The target is a pilus assembly protein from Janibacter.

Target sequence: MLILLLGTQAAMYYHARSVAIGAAADGARAQSLERAAGGDGASAAYSFITQAGGDDVLRGARVNASHSTTSATVTVSGTSMSLIPGWDPSVTQSATVPLERITQ

Starting minibinder, 89 residues: MHEIEKVFKKYEKKLEKILEKAKKGEKLSKKAYEVLILAFAATIYAALAIAEGYEAGLNISEKAKKIHKLKAKVQKLAVEATKEILKNN

This is the structural model for those sequences.
């Protein structure tokens, strides 16, 4: 009984974490492209989350995309599902990718 | 990819049966509990493998999305079955 509860909770948490990692990585890669528009990184991250299972996996997902002169950073946050009332395990993952330069 | 899809689809069918029995309040066999644990282990393994691929910088986006969607369905069935089992205890 306890093992089943712990296994279920672990599965939900690691699944949410893995989706957040992938979403952040895909978002950062998309935002790093030389023709990327503002918001392209966040759009790619949200699309990844939706295709990966949406709220069934990463609940209340929020994506922040930013960039500097040299890199793009995407941060994905949300919660995993929980069988423990009152406890919403949080997940936050960031990825940073160097900007693609325009060269001729 | 074909092998992973076969594995998850097999667990999906088994978990649907387990969930229906749990919803009816039926007692589950030891084999049913083993199926639940193995399904959770498989979904955890797949999630960790995908995360490692991304952290290694691999471009696995399309494969990852397909695998996550398949495992999300298996995980949802396993979670719902677990919730019903806990209610019956």
């Amino acid at each position: 009984m306890l093992i089943l509860l712990l296994g279920t909770q672990a599965a939900m948490y690691y699944h949410a974490r893995s989706v957040a990692i992938g979403a952040a990585a895909d978002g950062a890669r998309a935002q790093s492209l030389e023709r990327a528009a503002g918001g392209d990184g966040a759009s790619a991250a949200y699309s990844f989350i939706t295709q990966a299972g949406g709220d069934d996996v990463l609940r209340g997902a929020r994506v922040n995309a930013s960039h500097s002169t040299t890199s793009a950073t995407v941060t994905v946050s949300g919660t995993s599902m929980s069988l423990i009332p009152g406890w919403d395990p949080s997940v936050t993952q960031s990825a940073t990718v160097p900007l693609e330069r325009i060269t001729q | 990819m074909h092998e992973i899809e076969k594995v998850f689809k097999k667990y999906e069918k088994k978990l649907e049966k387990i969930l229906e029995k749990a919803k009816k309040g039926e007692k589950l066999s030891k084999k049913a509990y083993e199926v639940l644990i193995l399904a959770f282990a498989a979904t955890i393994y797949a999630a960790l493998a995908i995360a490692e691929g991304y952290e290694a910088g691999l471009n696995i986006s399309e494969k990852a999305k397909k695998i996550h969607k398949l495992k999300a369905k298996v995980q949802k069935l396993a979670v719902e079955a677990t919730k019903e089992i806990l209610k019956n205890n």

Every structure and outcome described here is a computed prediction rather than a measurement.

The binder's F40 rests against target L4, G7, T8 and A11, while its neighbour on helix 2, T43, only grazes A11. Does F40Y/T43H cost us anything in predicted binding?

No, predicted binding improves, and this candidate becomes the baseline, the design on which further substitutions are made. Y40 gives up target L4 but hydrogen-bonds to T8, and H43 still only brushes A11. The new bond may help, although binder T82 loses its own bond to T8, and neither substitution can be credited alone.

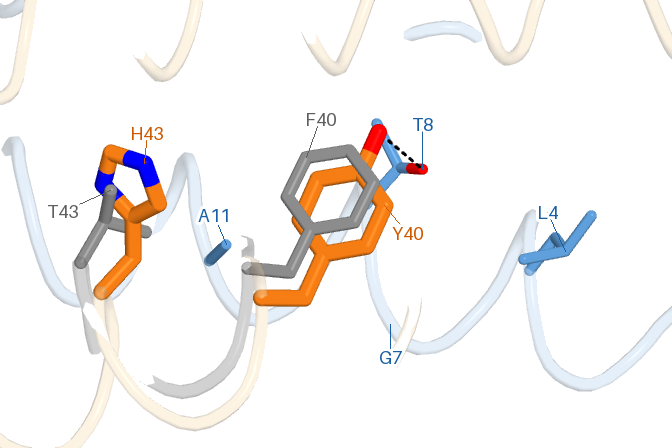
F40Y/T43H beside target L4, G7, T8 and A11, with old side chains in gray, new ones in orange and target residues in blue. In every panel, a dashed line is a polar contact in that particular model; the discussion ignores those that don't recur across predictions.

On binder helix 3, H68 hydrogen-bonds to target H15 and S18 and touches V19, F48 and A52. Binder K71 leans on H15, and K27, in a loop, has no lasting contact. Can you tell whether K27D/H68Y/K71L improves affinity?

Yes, predicted affinity improves, and all three substitutions are kept. Y68 retains most of the histidine's partners without its side-chain hydrogen bonds, L71 stays against target H15, and D27 remains off the interface. A larger ring and an uncharged leucine plausibly suit this partly nonpolar patch.

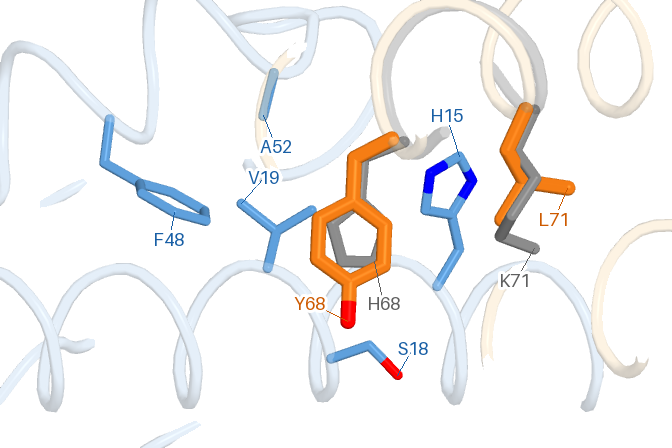
H68Y and K71L with target H15, S18, V19, F48 and A52.

Binder A39 makes no consistent contact, while Q75 lies against target A11 and M12. Does the A39L/Q75S variant lose affinity?

No, it is predicted to gain affinity and becomes the baseline. L39 reaches target T8, A11 and M12, while S75 touches M12 and hydrogen-bonds to H15. The two may be complementary, with leucine covering nonpolar surface that the shorter serine leaves free.

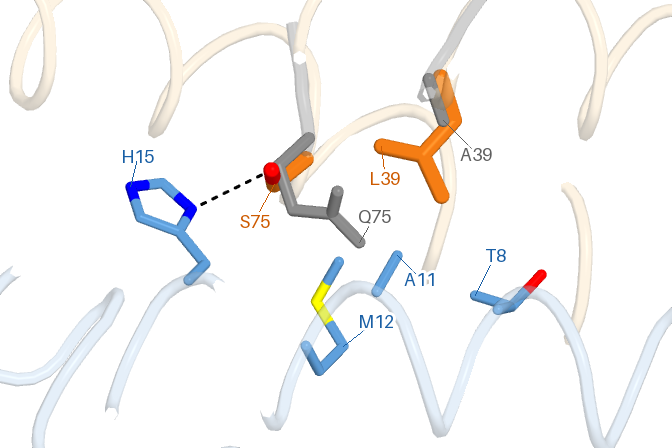
A39L/Q75S with target T8, A11, M12 and H15.

Binder A72 skims target H15, A52, G53 and V57. Near the binder's end, L86 touches target M1 and L5, and N89 touches M1. What does A72M/L86E/N89L do to binding strength?

Predicted binding strength decreases, so the baseline stands. M72 reaches target M12, H15, D56 and V57, but binder L39 loses M12, and E86 and L89 touch only target M1. Methionine may crowd its neighbours, or glutamate may be a poor replacement for leucine beside the greasy L5.

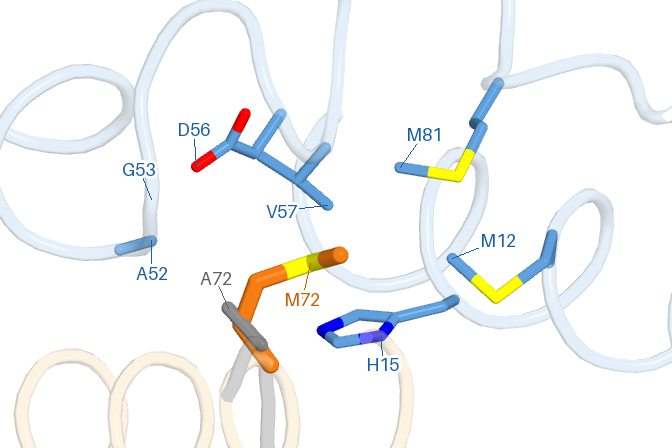
A72M among target M12, H15, A52, G53, D56, V57 and M81.

Binder K65 lies along target F48 and Q51, Y68 meets H15, S18, V19, F48 and A52, and A78 just reaches T8. What is the predicted binding consequence of K65S/Y68F/A78Y?

Decline, and a large one, so the candidate is dropped. It cannot be placed reliably on the target, which leaves no new contacts to interpret. Shortening the lysine, removing the tyrosine hydroxyl or forcing a ring into an alanine's space could each be responsible.

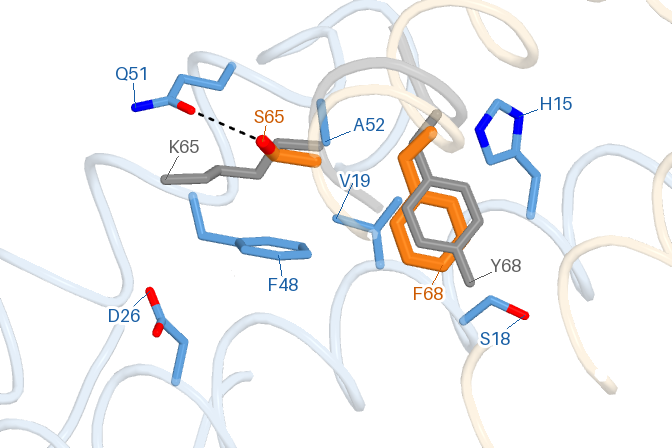
K65S and Y68F with target H15, S18, V19, D26, F48, Q51 and A52.

Binder Y40 now covers target G7 and A11 and hydrogen-bonds to the G7 backbone. Binder K76 forms a salt bridge with target D56, while I50 has no stable partner on the target. Does Y40F/I50V/K76L cost us any binding?

No, modelled binding gains, and this is the new baseline. F40 keeps target G7 and A11, V50 stays out of contact, and L76 exchanges the salt bridge for target M81. Binder K65 also gains a hydrogen bond to target Q51, and K69 a backbone bond to A52. Covering methionine may be worth more than the charge pair. Since both directions of the swap at position 40 appear in improved candidates, the ring probably matters more than the hydroxyl.

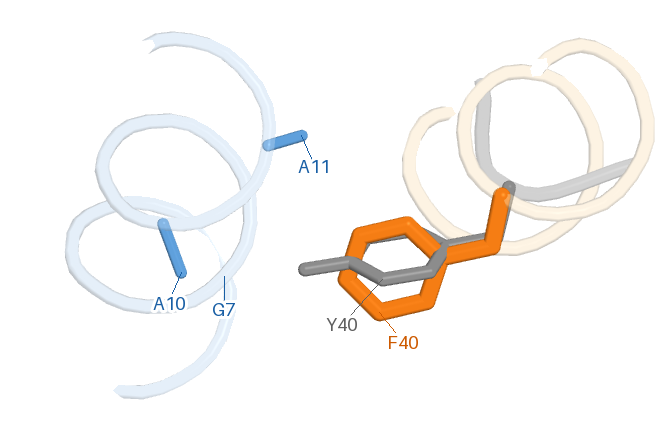
Y40F with target G7, A10 and A11.

Binder S61 hydrogen-bonds to target D26, and K69 sits against target A52, their backbones bonded. Would you say S61V/K69L improves affinity?

No, computed affinity drops, and neither substitution is kept. V61 touches target D26 and F48 but has no hydroxyl to offer, while L69 stays on A52 without the backbone bond. Losing these hydrogen bonds, and setting a nonpolar group beside a carboxylate, are likely costs.

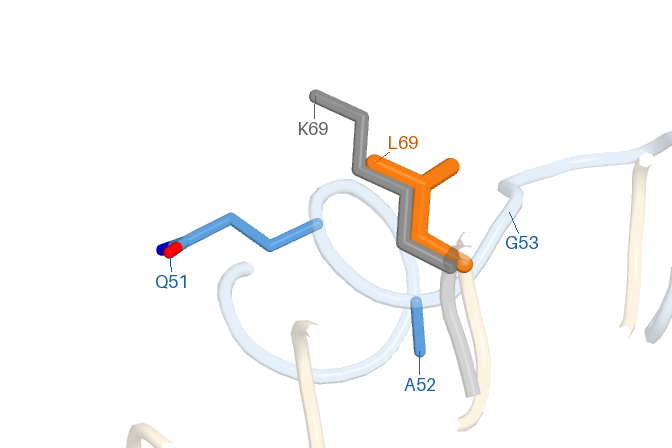
K69L with target Q51, A52 and G53.

Neither A41 on binder helix 2 nor K66 on helix 3 keeps in contact with the target. Does the A41G/K66E variant lose affinity?

Yes, predicted affinity is lost, and the baseline is unchanged. The new residues also stay off the target, yet the hydrogen bonds to target Q51 and A52 disappear, as does binder L39's contact with M12. The effect is presumably indirect, perhaps because glycine tends to loosen a helix.

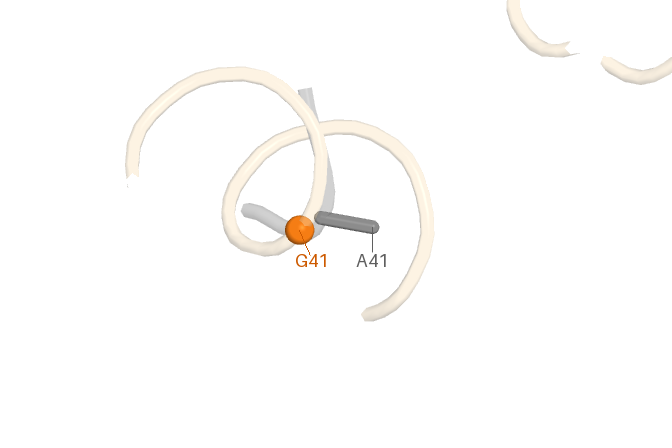
A41G, with no target residue near enough to draw.

Binder L36 nestles against target I3, L4 and G7, K69 against A52, and L76 against M81. How does L36F/K69R/L76H affect binding strength?

Predicted binding strength decreases sharply, and the candidate is set aside. F36 retains only target G7, and H76 has no lasting contact. R69 keeps target A52 and hydrogen-bonds to the Q51 backbone, but that seems too little to repay the loss of nonpolar packing on two helices.

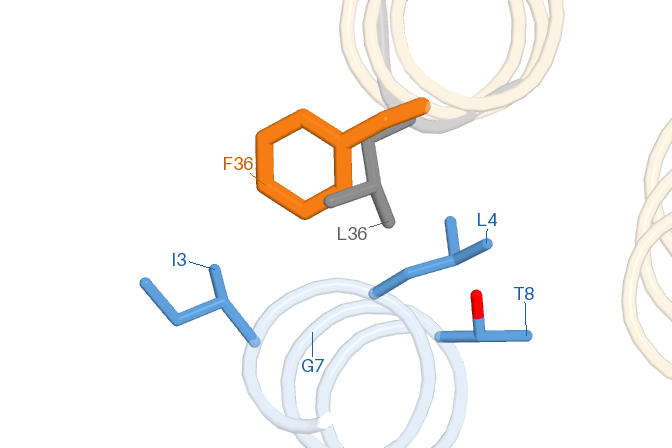
L36F with target I3, L4, G7 and T8.

Binder A32 touches target M1, L39 spans T8, A11 and M12, and L76 rests on M81. Which verdict describes the expected effect of A32R/L39M/L76R on binding?

Decline. It is steep, and nothing is carried forward. R32 still meets target M1, M39 loses A11, and R76 trades M81 for a salt bridge with D56. Binder L36 moves from target I3 and G7 to M1 and L5, suggesting that helix 2 has slipped into a poorer fit that the restored salt bridge cannot offset.

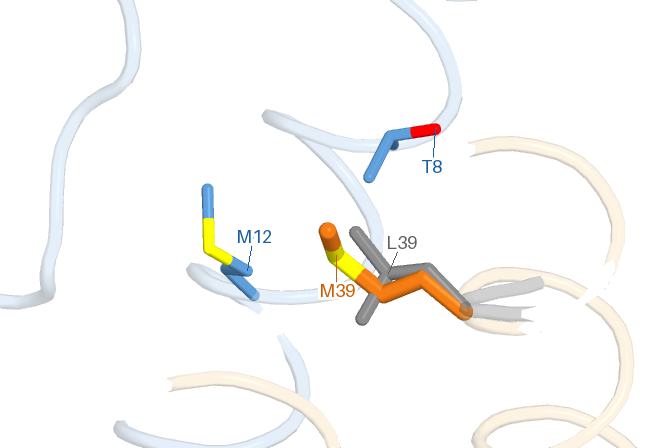
L39M with target T8 and M12, the old binder overlaid on the new pose.

Binder E16, on helix 1, and L58, in a loop, both lack a regular partner on the target. Does E16K/L58K cost us anything in binding?

Yes, binding is predicted to weaken, so we keep the baseline. Neither lysine engages the target, though binder L39 loses target M12 and L76 picks up D56. These contacts do not clearly explain the result.

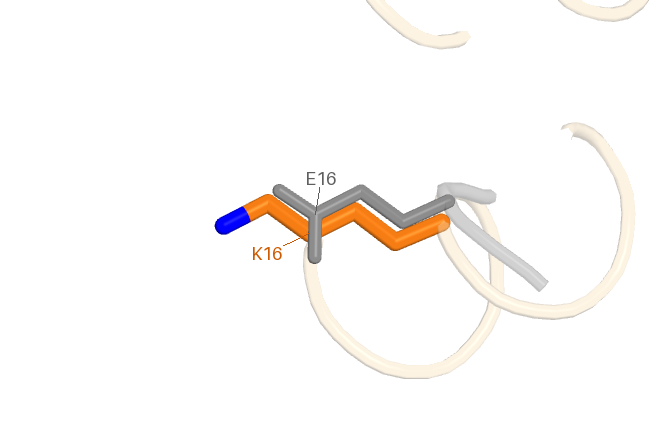
E16K, with no target residue close enough to show.

Binder Y68 sits against target S18 and A52, L71 against H15, and I85 against M1 and L4. Could you tell me whether Y68E/L71A/I85L improves affinity?

No, predicted affinity drops a long way, and the candidate is discarded. E68 hydrogen-bonds to target S18 and touches F48 but leaves A52, A71 scarcely reaches H15, and L85 keeps only L4. Binder K65 also abandons target Q51 for a salt bridge with D26. The new polar links probably cannot replace the lost packing.

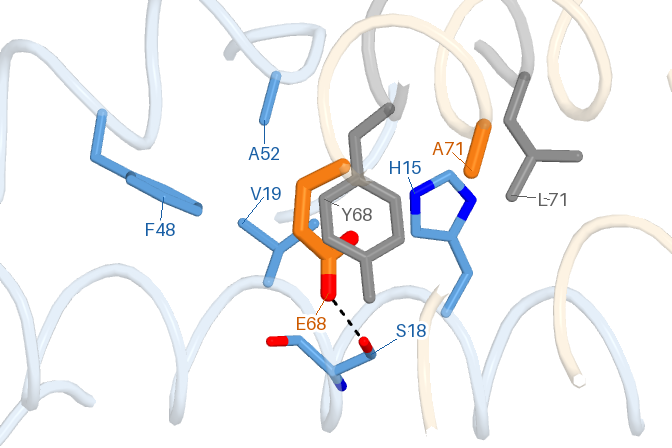
Y68E and L71A with target H15, S18, V19, F48 and A52.

Binder I85 and N89 both touch target M1, and I85 also meets L4. Does the I85L/N89D variant lose affinity?

Yes, a great deal of modelled affinity is lost, and the baseline stays. L85 again lets go of target M1, while D89 remains beside it. Isoleucine's branching may fit this spot better, or the added negative charge may be unwelcome next to methionine; the paired substitutions leave both possibilities open.

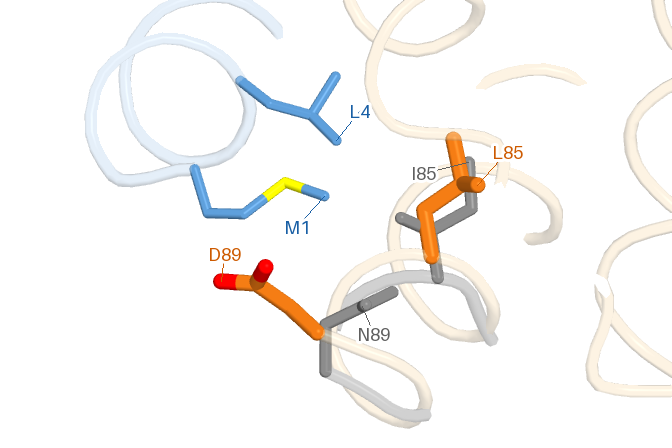
I85L/N89D with target M1 and L4.

On binder helix 2, L36 covers target I3, L4 and G7, and F40 covers G7 and A11. What is the impact of L36M/F40L on binding strength?

Computed binding strength falls heavily, so neither is adopted. M36 holds target I3 and L4 but not G7, and L40 has no dependable contact. Glycine leaves a flat, shallow patch on a helix, and an aromatic ring likely reaches it where a shorter leucine cannot.

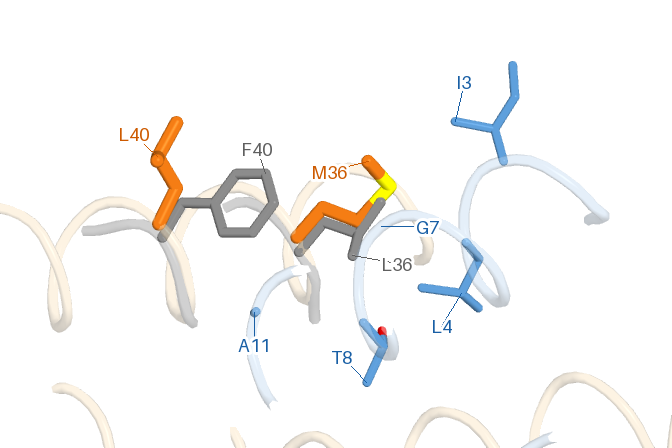
L36M/F40L with target I3, L4, G7, T8 and A11.

Binder L39 lies across target T8, A11 and M12, E62 brushes Q51, and L86 meets M1 and L5. What does L39E/E62V/L86F mean for predicted binding?

Decline, by a wide margin, and the baseline remains. E39 keeps only target A11, V62 makes no stable contact, and F86 preserves M1 and L5. A carboxylate in a largely nonpolar site is the likeliest cause, though it is not tested alone.

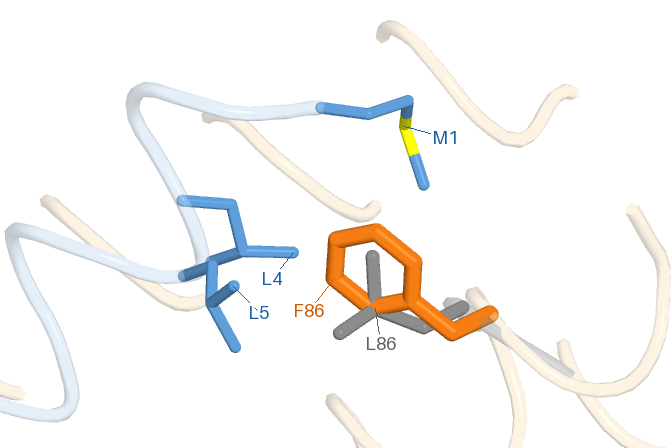
L86F with target M1, L4 and L5.

Binder K83 leans on the target's L83, and binder E62 lightly touches target Q51. Is there a binding cost to E62Q/K83N?

Yes, predicted binding is reduced, and the pair is not retained. Q62 drifts out of contact, and N83 only grazes target L83. Lysine's long hydrocarbon stem may supply packing that the short, polar asparagine cannot.

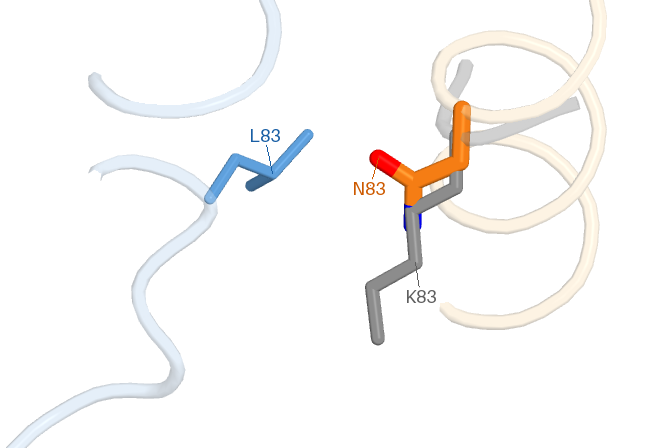
Binder K83N beside target L83.

Binder L71 rests on target H15, while E62 sits at the fringe of target Q51. Would you expect E62L/L71Y to improve affinity?

No, predicted affinity drops, and the baseline holds. L62 has no lasting contact. Y71 still meets target H15, but binder H43 loses its packing and hydrogen bond with target A11, and F40 loses G7. The bulkier ring may be disturbing the neighbouring helix.

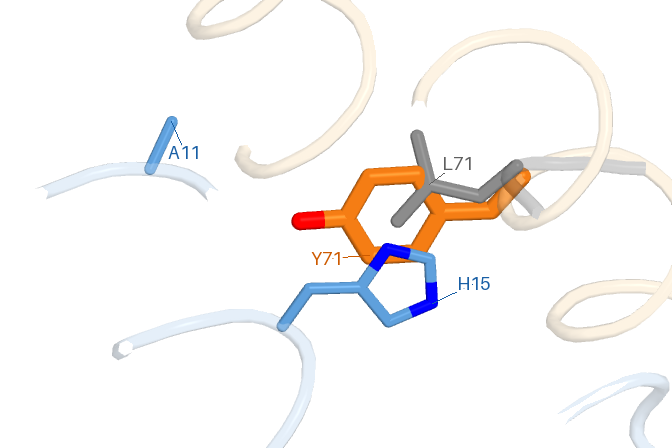
L71Y with target A11 and H15.

The best design overall is therefore the candidate produced by Y40F/I50V/K76L. Relative to the start it carries K27D/A39L/T43H/I50V/H68Y/K71L/Q75S/K76L, with position 40 back at phenylalanine. It is predicted to bind far better than the starting design, and its interface is modelled with confidence.

Final sequence: MHEIEKVFKKYEKKLEKILEKAKKGEDLSKKAYEVLILLFAAHIYAALAVAEGYEAGLNISEKAKKIYKLLAKVSLLAVEATKEILKNN

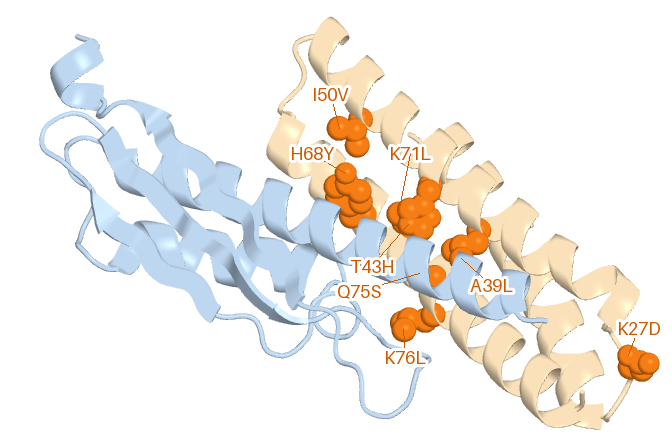
The whole final complex, with the target in pale blue, the binder in pale orange and side chains that differ from the start as orange spheres.

The predictions favor a binder that covers the target's largely nonpolar stretch from M1 to H15 with closely fitting side chains. Because substitutions come in groups, each preference is an inference. On binder helix 2, they favor leucine at 36 and 39, an aromatic ring at 40 over target G7 and A11, and histidine at 43, bonded to the A11 backbone. On helix 3, they favor tyrosine at 68 against target S18 and A52, leucine at 71 and serine at 75 beside H15, and leucine at 76 on M81. Binder V79, T82, I85 and L86 extend the cover toward the target's N-terminus, and the long K83 reaches target L83. Hydrogen bonds from binder S61, K65 and the K69 backbone to target D26, Q51 and A52 secure the other end.

The predictions disfavor acidic residues at binder positions 39, 68, 86 and 89, extra bulk at 71, 72 and 78, and glycine within helix 2. They also argue against giving up nonpolar packing for a salt bridge, and against treating hydrophobic residues as interchangeable: at 36, 40 and 85, seemingly mild swaps accompany some of the largest predicted losses.